The starting design is a helical minibinder of 89 residues that lays its first helix against the target, an N-acetyltransferase domain-containing protein.

Target sequence: MINIRKSHREDGDRVLEIWRNAVLATHDFLSPTDYAEITGEVRDFLPDAPLLLAVDENDRPLGFMLLNDSHMEALFIDPAHHGKGIGRGLVEYALGLSPFLTTDVNEQNEQASAFYLHLGFVKTGRSEQDGQGRPYPLLHLQFRAQRSI

Starting binder: NKSEKKAIIKRELKFFLMVLRVFKKRAKRNGDKELVEAIEKLIDDIDEILNGSEDNLEEKLIEVYKKHGDIEIPARVFFRFLRRLLNEE

This is the structural model for those sequences.
Amino acid sequence: MINIRKSHREDGDRVLEIWRNAVLATHDFLSPTDYAEITGEVRDFLPDAPLLLAVDENDRPLGFMLLNDSHMEALFIDPAHHGKGIGRGLVEYALGLSPFLTTDVNEQNEQASAFYLHLGFVKTGRSEQDGQGRPYPLLHLQFRAQRSI
Amino acid sequence: NKSEKKAIIKRELKFFLMVLRVFKKRAKRNGDKELVEAIEKLIDDIDEILNGSEDNLEEKLIEVYKKHGDIEIPARVFFRFLRRLLNEE
């Protein structure tokens, strides 16, 4: 059973563990220097960040997201818990707060792109560079409200 | 287009405010009252930009950078954001 709640500082160690596990599973292209720098910035930020957590029946965090109004800035799921609908649950929670939801995904990250498209997001644009100016194209995605009634 | 670019910049500024609030909490916990006050002044200036006219947004951000550029928070977060805005022109 999965519940969603706001993070507290006490969740910080577990949130950092989720981040690390997810990044190690998906970011083998990062240099050790870049990884160390990013880890330091994340360690200083995530424990106090206003995250929404997906937790199990024992209140153990399994994944988290960071919302900036209607834009999802981050979504990380512990890879040990992939395939359990945690990412979907977090996205659906965000859609319950606002039917207008956007996010950005690296064009090269086909698994993440497929996840969002399966949930009903559509491509609304593309940037040649990421938010840091690096040559990693981003797809801009928006949840498309189903036109049914 | 120009309207979409301004919307993206404002979204980035809102995210920057979120980051600043995180570092303000840390400064408070550490008892660093001078840093708390400095962060609060920066937050106020960013809020003023977000609540005001979208005209001259880049010039307003340059003024914020000049006024607050010596603030002692993790500089990579602050300078990376502003450097991107200033240098992509």
């Amino acid at each position: 059973m999965i519940n969603i709640r706001k993070s507290h500082r006490e969740d910080g160690d577990r949130v950092l563990e989720i981040w690390r596990n997810a990044v190690l599973a998906t970011h083998d292209f990062l240099s050790p220097t870049d990884y160390a720098e990013i880890t330091g910035e994340v360690r200083d930020f995530l424990p106090d960040a206003p995250l929404l957590l997906a937790v199990d029946e024992n209140d153990r965090p399994l994944g988290f997201m960071l919302l900036n109004d209607s834009h999802m800035e981050a979504l990380f799921i512990d890879p040990a818990h992939h395939g359990k609908g945690i990412g979907r649950g977090l996205v659906e929670y965000a859609l319950g707060l606002s039917p207008f939801l956007t996010t950005d995904v690296n064009e090269q990250n086909e698994q993440a792109s497929a996840f969002y498209l399966h949930l009903g997001f559509v491509k609304t644009g593309r940037s040649e560079q990421d938010g840091q100016g690096r040559p990693y194209p981003l797809l801009h995605l928006q949840f498309r409200a189903q036109r049914s009634i | 287009n120009k309207s979409e670019k301004k919307a993206i910049i404002k979204r980035e500024l809102k995210f920057f405010l979120m980051v600043l609030r995180v570092f303000k909490k840390r400064a408070k916990r550490n008892g660093d009252k001078e840093l708390v006050e400095a962060i609060e002044k920066l937050i106020d200036d960013i809020d003023e930009i977000l609540n005001g006219s979208e005209d001259n947004l880049e010039e307003k951000l340059i003024e914020v950078y000049k006024k607050h550029g010596d603030i002692e928070i993790p500089a990579r977060v602050f300078f990376r954001f502003l450097r991107r805005l200033l240098n992509e022109e």

All structures and changes in binding described here come from computation, not measurement.

At one end of helix 1, binder Arg11 engages target Asn68, His71 and Asp104, and binder Lys14 pairs with target Asp69. In the middle, binder Phe15 rests on target Glu73, while the binder's Met18, Val19 and Val22 cover a largely nonpolar patch around target Phe45 and Pro50. Further along, the binder's Phe23, Lys25, Arg26 and Arg29 meet target Asp44 and Asp48. From helix 4, binder Arg80 and Arg84 lean on a target loop at Gly131 and Gln132. Each candidate is made from, and compared with, the best design so far, called the reference.

## Candidate 1

Relative to the reference, Lys14Arg with Val22Tyr and Arg26Phe is predicted to bind far worse. No reliable pose emerges, so only the old contacts can guide us. Binder Val22 fits against target Phe45, Asp48 and Ala49, where tyrosine may be too large, and phenylalanine cannot replace the salt bridge from binder Arg26 to target Asp44. The starting design remains the reference.

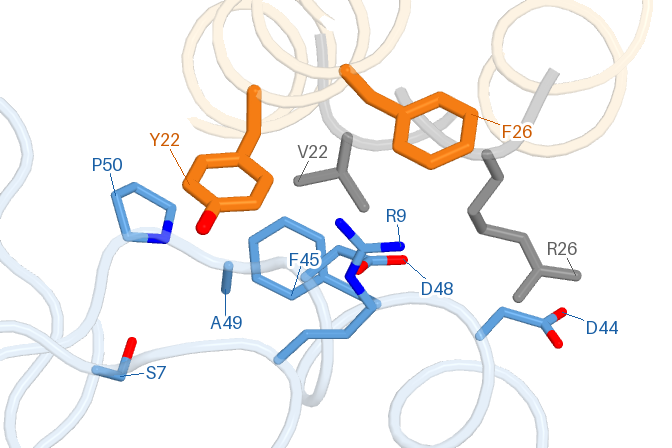
Val22Tyr and Arg26Phe near target Asp44, Phe45 and Asp48, with old side chains gray, new ones orange and target residues blue. Here and below, any dashes link polar atoms that lie close in one sampled model; the description keeps to bonds found in a majority of the models.

## Candidate 2

The binder bearing Arg29Gln, Arg76Lys and Arg80Asn is expected to hold the target less well than the reference. Binder Gln29 replaces a like-charge encounter with target Arg9 by a hydrogen bond, but gives up the salt bridge to target Asp48. Binder Asn80 loses the packing on target Gln132, and position 76 has little contact to lose. The pose also shifts. These losses plausibly outweigh the relief of repulsion.

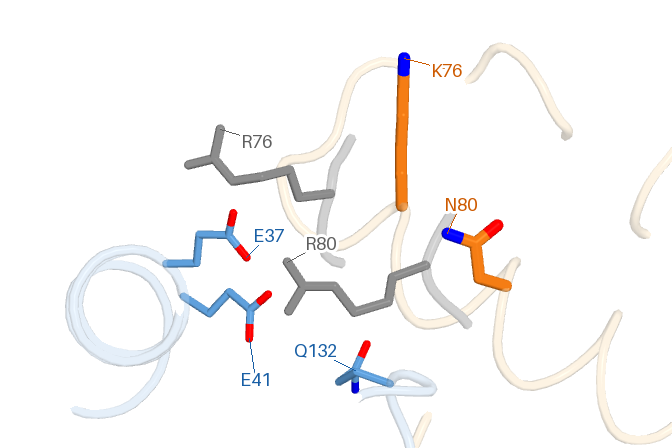
Arg80Asn and Arg76Lys with target Glu37, Glu41 and Gln132.

## Candidate 3

Against the target, the Val19Ile and Val22Gly variant is predicted to perform worse than the reference. Binder Ile19 still rests on target Phe45, but Gly22 only grazes target Asp48, and the binder shifts. Glycine removes nonpolar surface and tends to weaken helices, making it the likelier cause, although the substitutions are not tested separately.

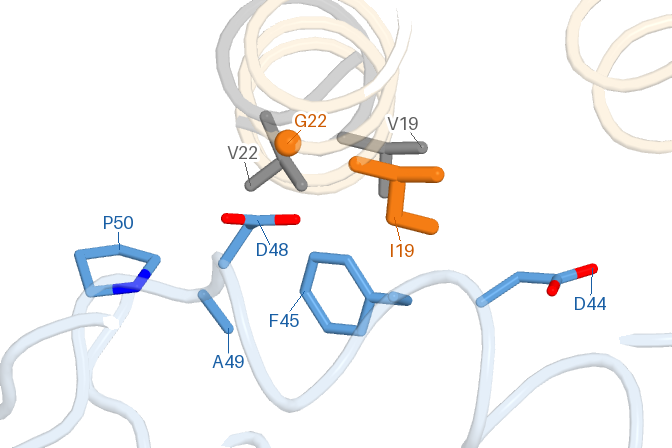
Val22Gly and Val19Ile beside target Phe45, Asp48 and Ala49.

## Candidate 4

Compared with the reference, Lys14His is computed to bind worse. The salt bridge to target Asp69 disappears, and the shorter, mostly neutral histidine merely brushes target Asn68. In the altered pose, binder Arg76 also approaches the like-charged target Arg134. Position 14 appears to need reach and positive charge.

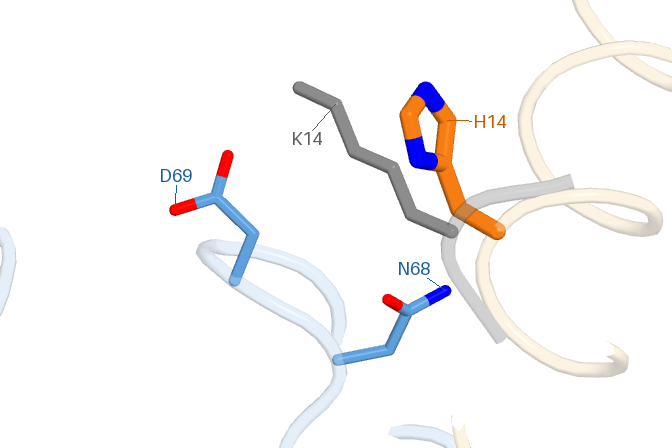
Lys14His with target Asn68 and Asp69.

## Candidate 5

A binder carrying Arg11Lys, Val22Phe and Arg80Lys is predicted to stick far less well than the reference. It cannot be placed on the target with confidence. Lysine keeps the charge of binder Arg11 but lacks the flat guanidinium group suited to target His71 and Asp104. A ring at binder position 22 may also crowd the interface. Either could contribute.

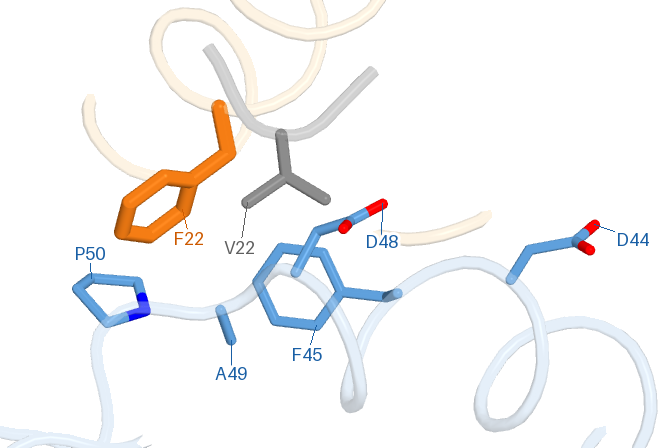
Val22Phe among target Phe45, Asp48 and Ala49.

## Candidate 6

The Lys25Arg and Arg26Phe variant performs far worse against the target than the reference in the prediction. Binder Arg25 preserves the hydrogen bond to the backbone of target Asp48. Binder Phe26, however, loses the packing and salt bridge with target Asp44, and the pose moves. The likely problem is a nonpolar ring facing an acidic surface.

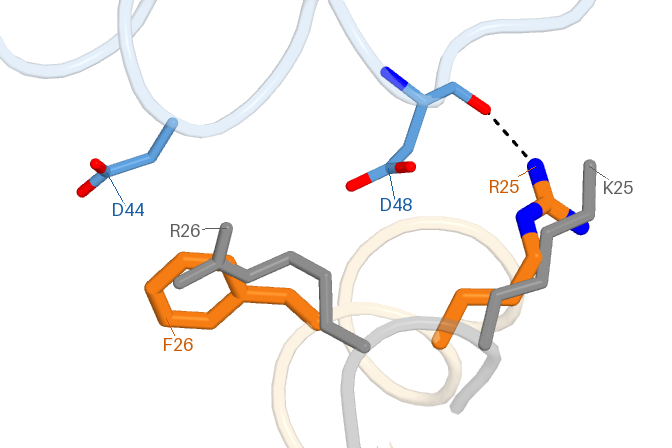
Arg26Phe and Lys25Arg with target Asp44 and Asp48.

## Candidate 7

Relative to the reference, Lys14Gln with Val22Trp and Arg29Lys is expected to bind far worse. Its placement is uncertain. Glutamine removes the charge that pairs with target Asp69, and tryptophan adds considerable bulk beside target Phe45. Every candidate so far with an aromatic residue at binder position 22 lacks a reliable pose, which suggests a size limit, though each carries other substitutions.

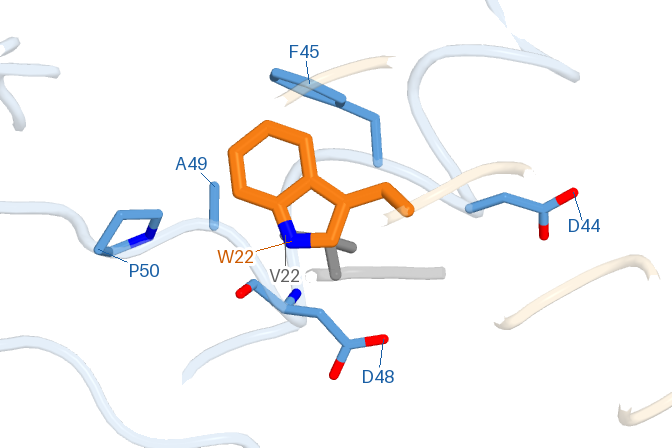
Val22Trp near target Phe45, Asp48 and Ala49.

## Candidate 8

The binder bearing Met18Ile is predicted to stick to the target better than the reference. Binder Ile18 keeps contact with target Pro50 and Asn68 and exchanges target Leu66 for Phe45. As the pose adjusts, binder Arg26 gains a hydrogen bond to the backbone of target Asp44. A compact, branched side chain may seat the helix better than flexible methionine does. This candidate becomes the reference.

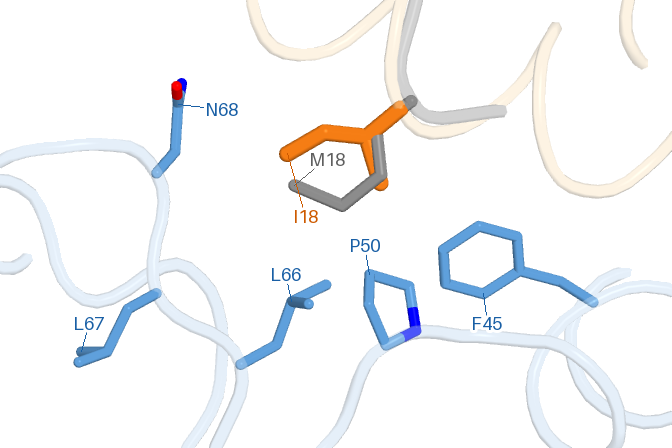
Met18Ile with target Phe45, Pro50, Leu66 and Asn68.

## Candidate 9

Against the target, the Arg11Asn variant is computed to fare far worse than the new reference. The binder's backbone hydrogen bond to target Asn68 survives, but the packing and hydrogen bond with target His71 go, along with the salt bridge to target Asp104. Binder Arg26 also loses its new hydrogen bond. Asparagine, short and neutral, seems unable to do arginine's work.

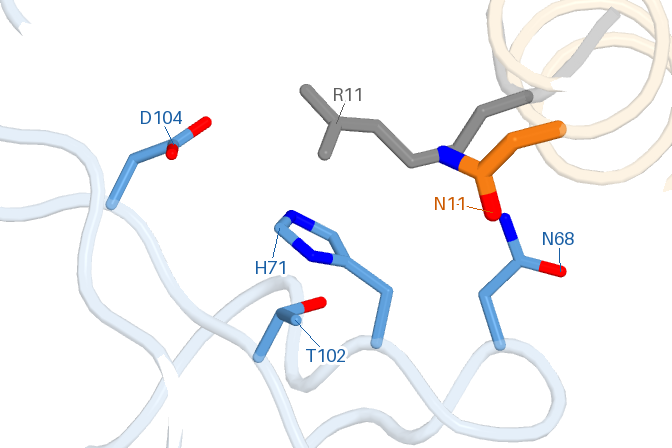
Arg11Asn with target Asn68, His71 and Asp104.

## Candidate 10

Lys14Gln is predicted to weaken binding relative to the reference. Binder Gln14 only skims target Asn68 and Asp69, and in the shifted pose binder Ile18 leaves target Phe45. Glutamine is polar and fairly long, so this result, taken with the histidine substitution, points to the value of lysine's charge.

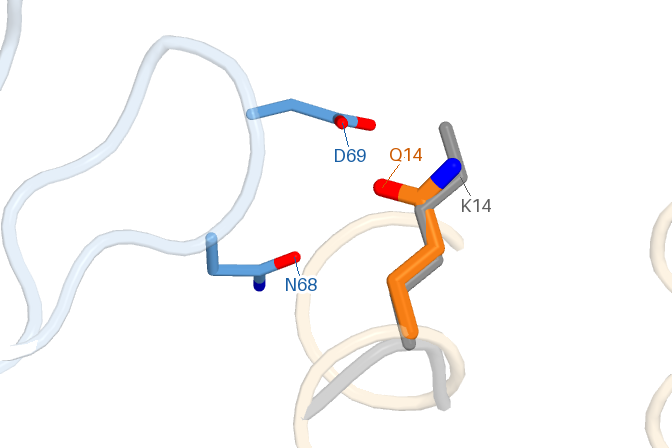
Lys14Gln beside target Asn68 and Asp69.

## Candidate 11

With Phe15Lys, the binder is expected to hold the target far less well than the reference. Binder Lys15 still lies against target Glu73 and even forms a salt bridge with it, while binder Arg11 loses its backbone hydrogen bond to target Asn68. Taking charged groups out of water is costly, and the new ion pair may not repay that cost or replace the ring's broad surface.

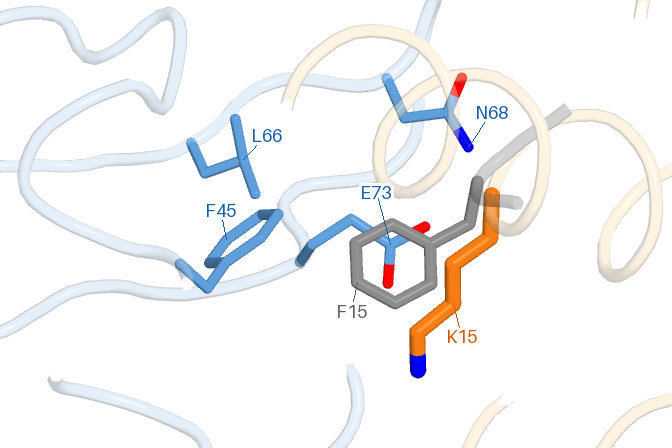
Phe15Lys among target Phe45, Leu66, Asn68 and Glu73.

## Candidate 12

The variant combining Ile73Phe, Val77Phe and Phe81Arg is predicted to perform better against the target than the reference. None of the replaced residues makes a lasting target contact. Now binder Arg81 rests on target Gly131, and binder Phe77 lightly touches target Glu41 and Gln132, though binder Phe73 remains unengaged. Helix 4 may be broadening the interface, but no single substitution can take the credit. All three are carried forward.

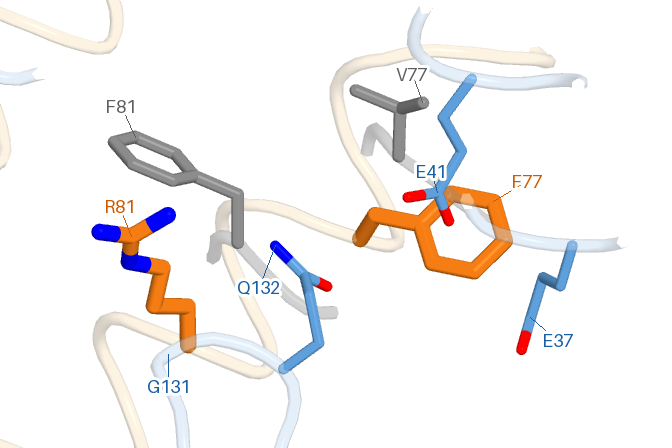
Phe81Arg and Val77Phe near target Glu41, Gly131 and Gln132, with the old binder laid onto the new pose.

## Candidate 13

Relative to the reference, Ala38Lys is computed to bind about the same. This position lies on binder helix 2, and neither side chain makes sustained contact with the target, so the added charge has no evident partner there. The reference keeps alanine.

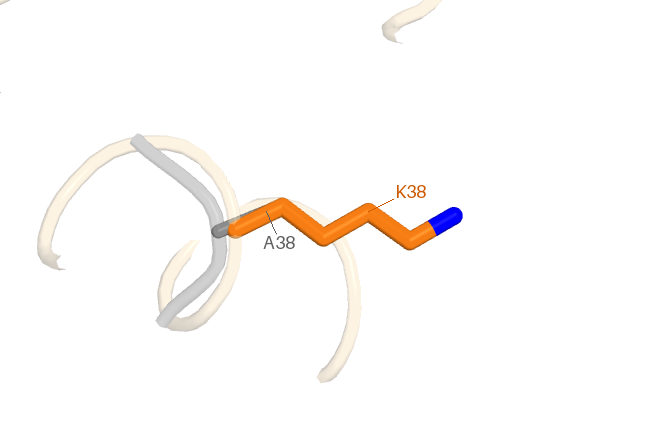
Ala38Lys, with no target residue near enough to draw.

## Candidate 14

The binder bearing Arg11Ile and Arg26Ile is predicted to stick far worse than the reference. No dependable pose is found. In the reference, binder Arg11 lies against target His71 and binder Arg26 pairs with target Asp44. Isoleucine offers neither the reach nor the charge, so helix 1 plausibly loses an anchor toward each end.

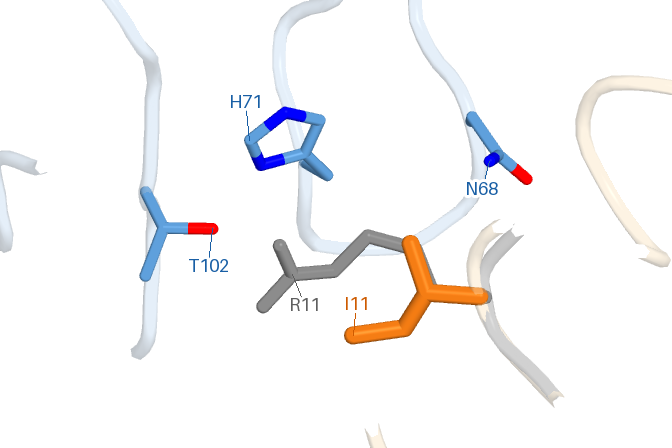
Arg11Ile near target Asn68, His71 and Thr102, with the variant laid onto the earlier design's pose.

## Candidate 15

Against the target, the Arg29Gln, Arg81Gln and Arg84Gln variant is expected to do far worse than the reference. Binder position 29 loses its salt bridge to target Asp48, and position 81 its packing on target Gly131. Binder position 84 no longer bonds to the backbone of target Asp130 or rests on Gly133. The glutamines make only glancing contacts, and binder Lys25 also releases the backbone of target Asp48. Removing so much positive charge probably suits this acidic site poorly.

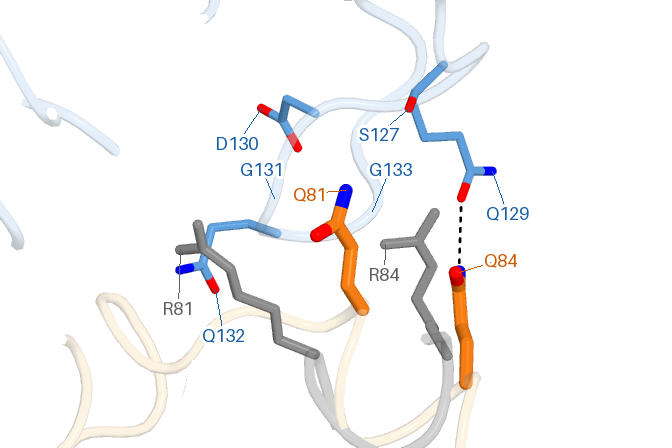
Arg84Gln and Arg81Gln along the target loop from Gln129 to Gly133.

## Candidate 16

Compared with the reference, Asn30Arg with Arg76Glu is predicted to bind better. Neither binder position holds a steady target contact before or after, so direct contacts do not explain the gain. Elsewhere, binder Phe23 now meets target Phe45, and binder Phe73 settles on target Glu41, suggesting an indirect effect on packing. Both substitutions enter the reference.

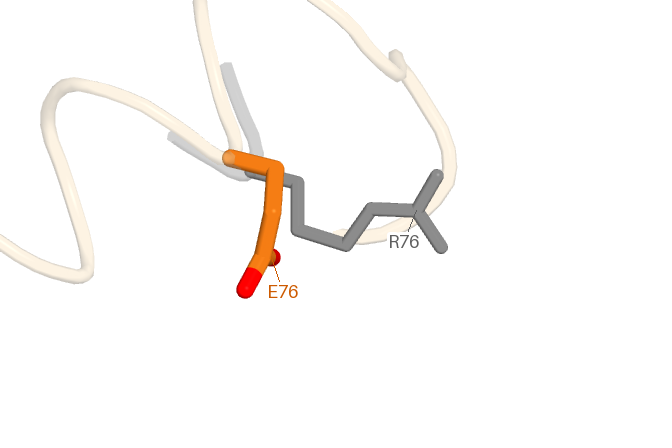
Arg76Glu, with no target residue close enough to show.

## Candidate 17

The binder carrying Phe15Glu is computed to hold the target far less well than the reference. Its pose is unresolved. The substitution would put a carboxylate beside target Glu73, where repulsion is likely. Since lysine also fares badly in prediction here, loss of the nonpolar ring is the simplest shared explanation.

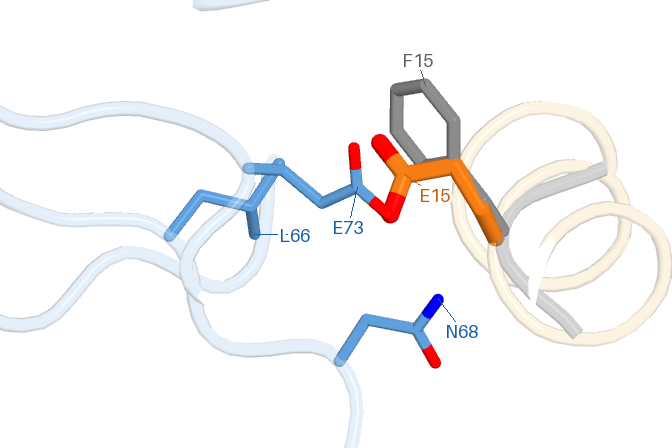
Phe15Glu near target Leu66, Asn68 and Glu73, with the variant laid onto the earlier design's pose.

## Candidate 18

Against the target, the Asp45Ser and Glu54Pro variant is predicted to perform worse than the reference. These binder positions, in helix 2 and a loop, have no persistent target contact in either design, yet binder Arg80 loses its packing on target Gln132. Proline may alter the binder's backbone, but the contacts leave the cause unclear. Neither substitution is kept.

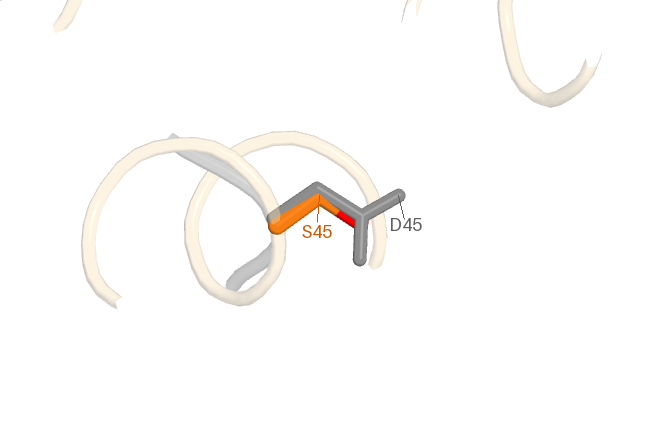
Asp45Ser, with no target residue within drawing range.

## What the target wants

The best design is candidate 16, which carries Met18Ile, Asn30Arg, Ile73Phe, Arg76Glu, Val77Phe and Phe81Arg. It is predicted to bind far better than the start, with a confidently modelled interface.

Final binder: NKSEKKAIIKRELKFFLIVLRVFKKRAKRRGDKELVEAIEKLIDDIDEILNGSEDNLEEKLIEVYKKHGDIEFPAEFFFRRLRRLLNEE

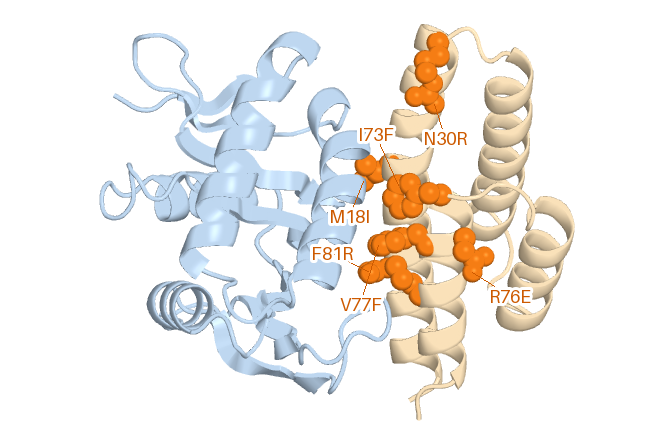
The final complex, with the target pale blue, the binder pale orange and side chains that differ from the start as orange spheres.

The predictions favor a first helix with a nonpolar middle flanked by long, positive side chains. At one end, binder Arg11 engages target His71 and Asp104, and binder Lys14 pairs with target Asp69; single substitutions support both. In the middle, the preferred binder residues are an aromatic Phe15, a branched Ile18 and, apparently, a compact Val22, with Val19 and Phe23 also covering target Phe45. At the other end, binder Arg26 and Arg29 pair with target Asp44 and Asp48, though their importance is inferred from combined substitutions.

The predictions also favor a second contact area, again on evidence from grouped changes. Binder Phe73 and Phe77 lie against target Glu41, while binder Arg80, Arg81 and Arg84 line the target loop from Gln129 to Gly133. The changes to avoid, by these predictions, are a charge at binder position 15, glycine or an aromatic ring at 22, and neutral replacements for the basic residues that face the target's acidic side chains and this loop.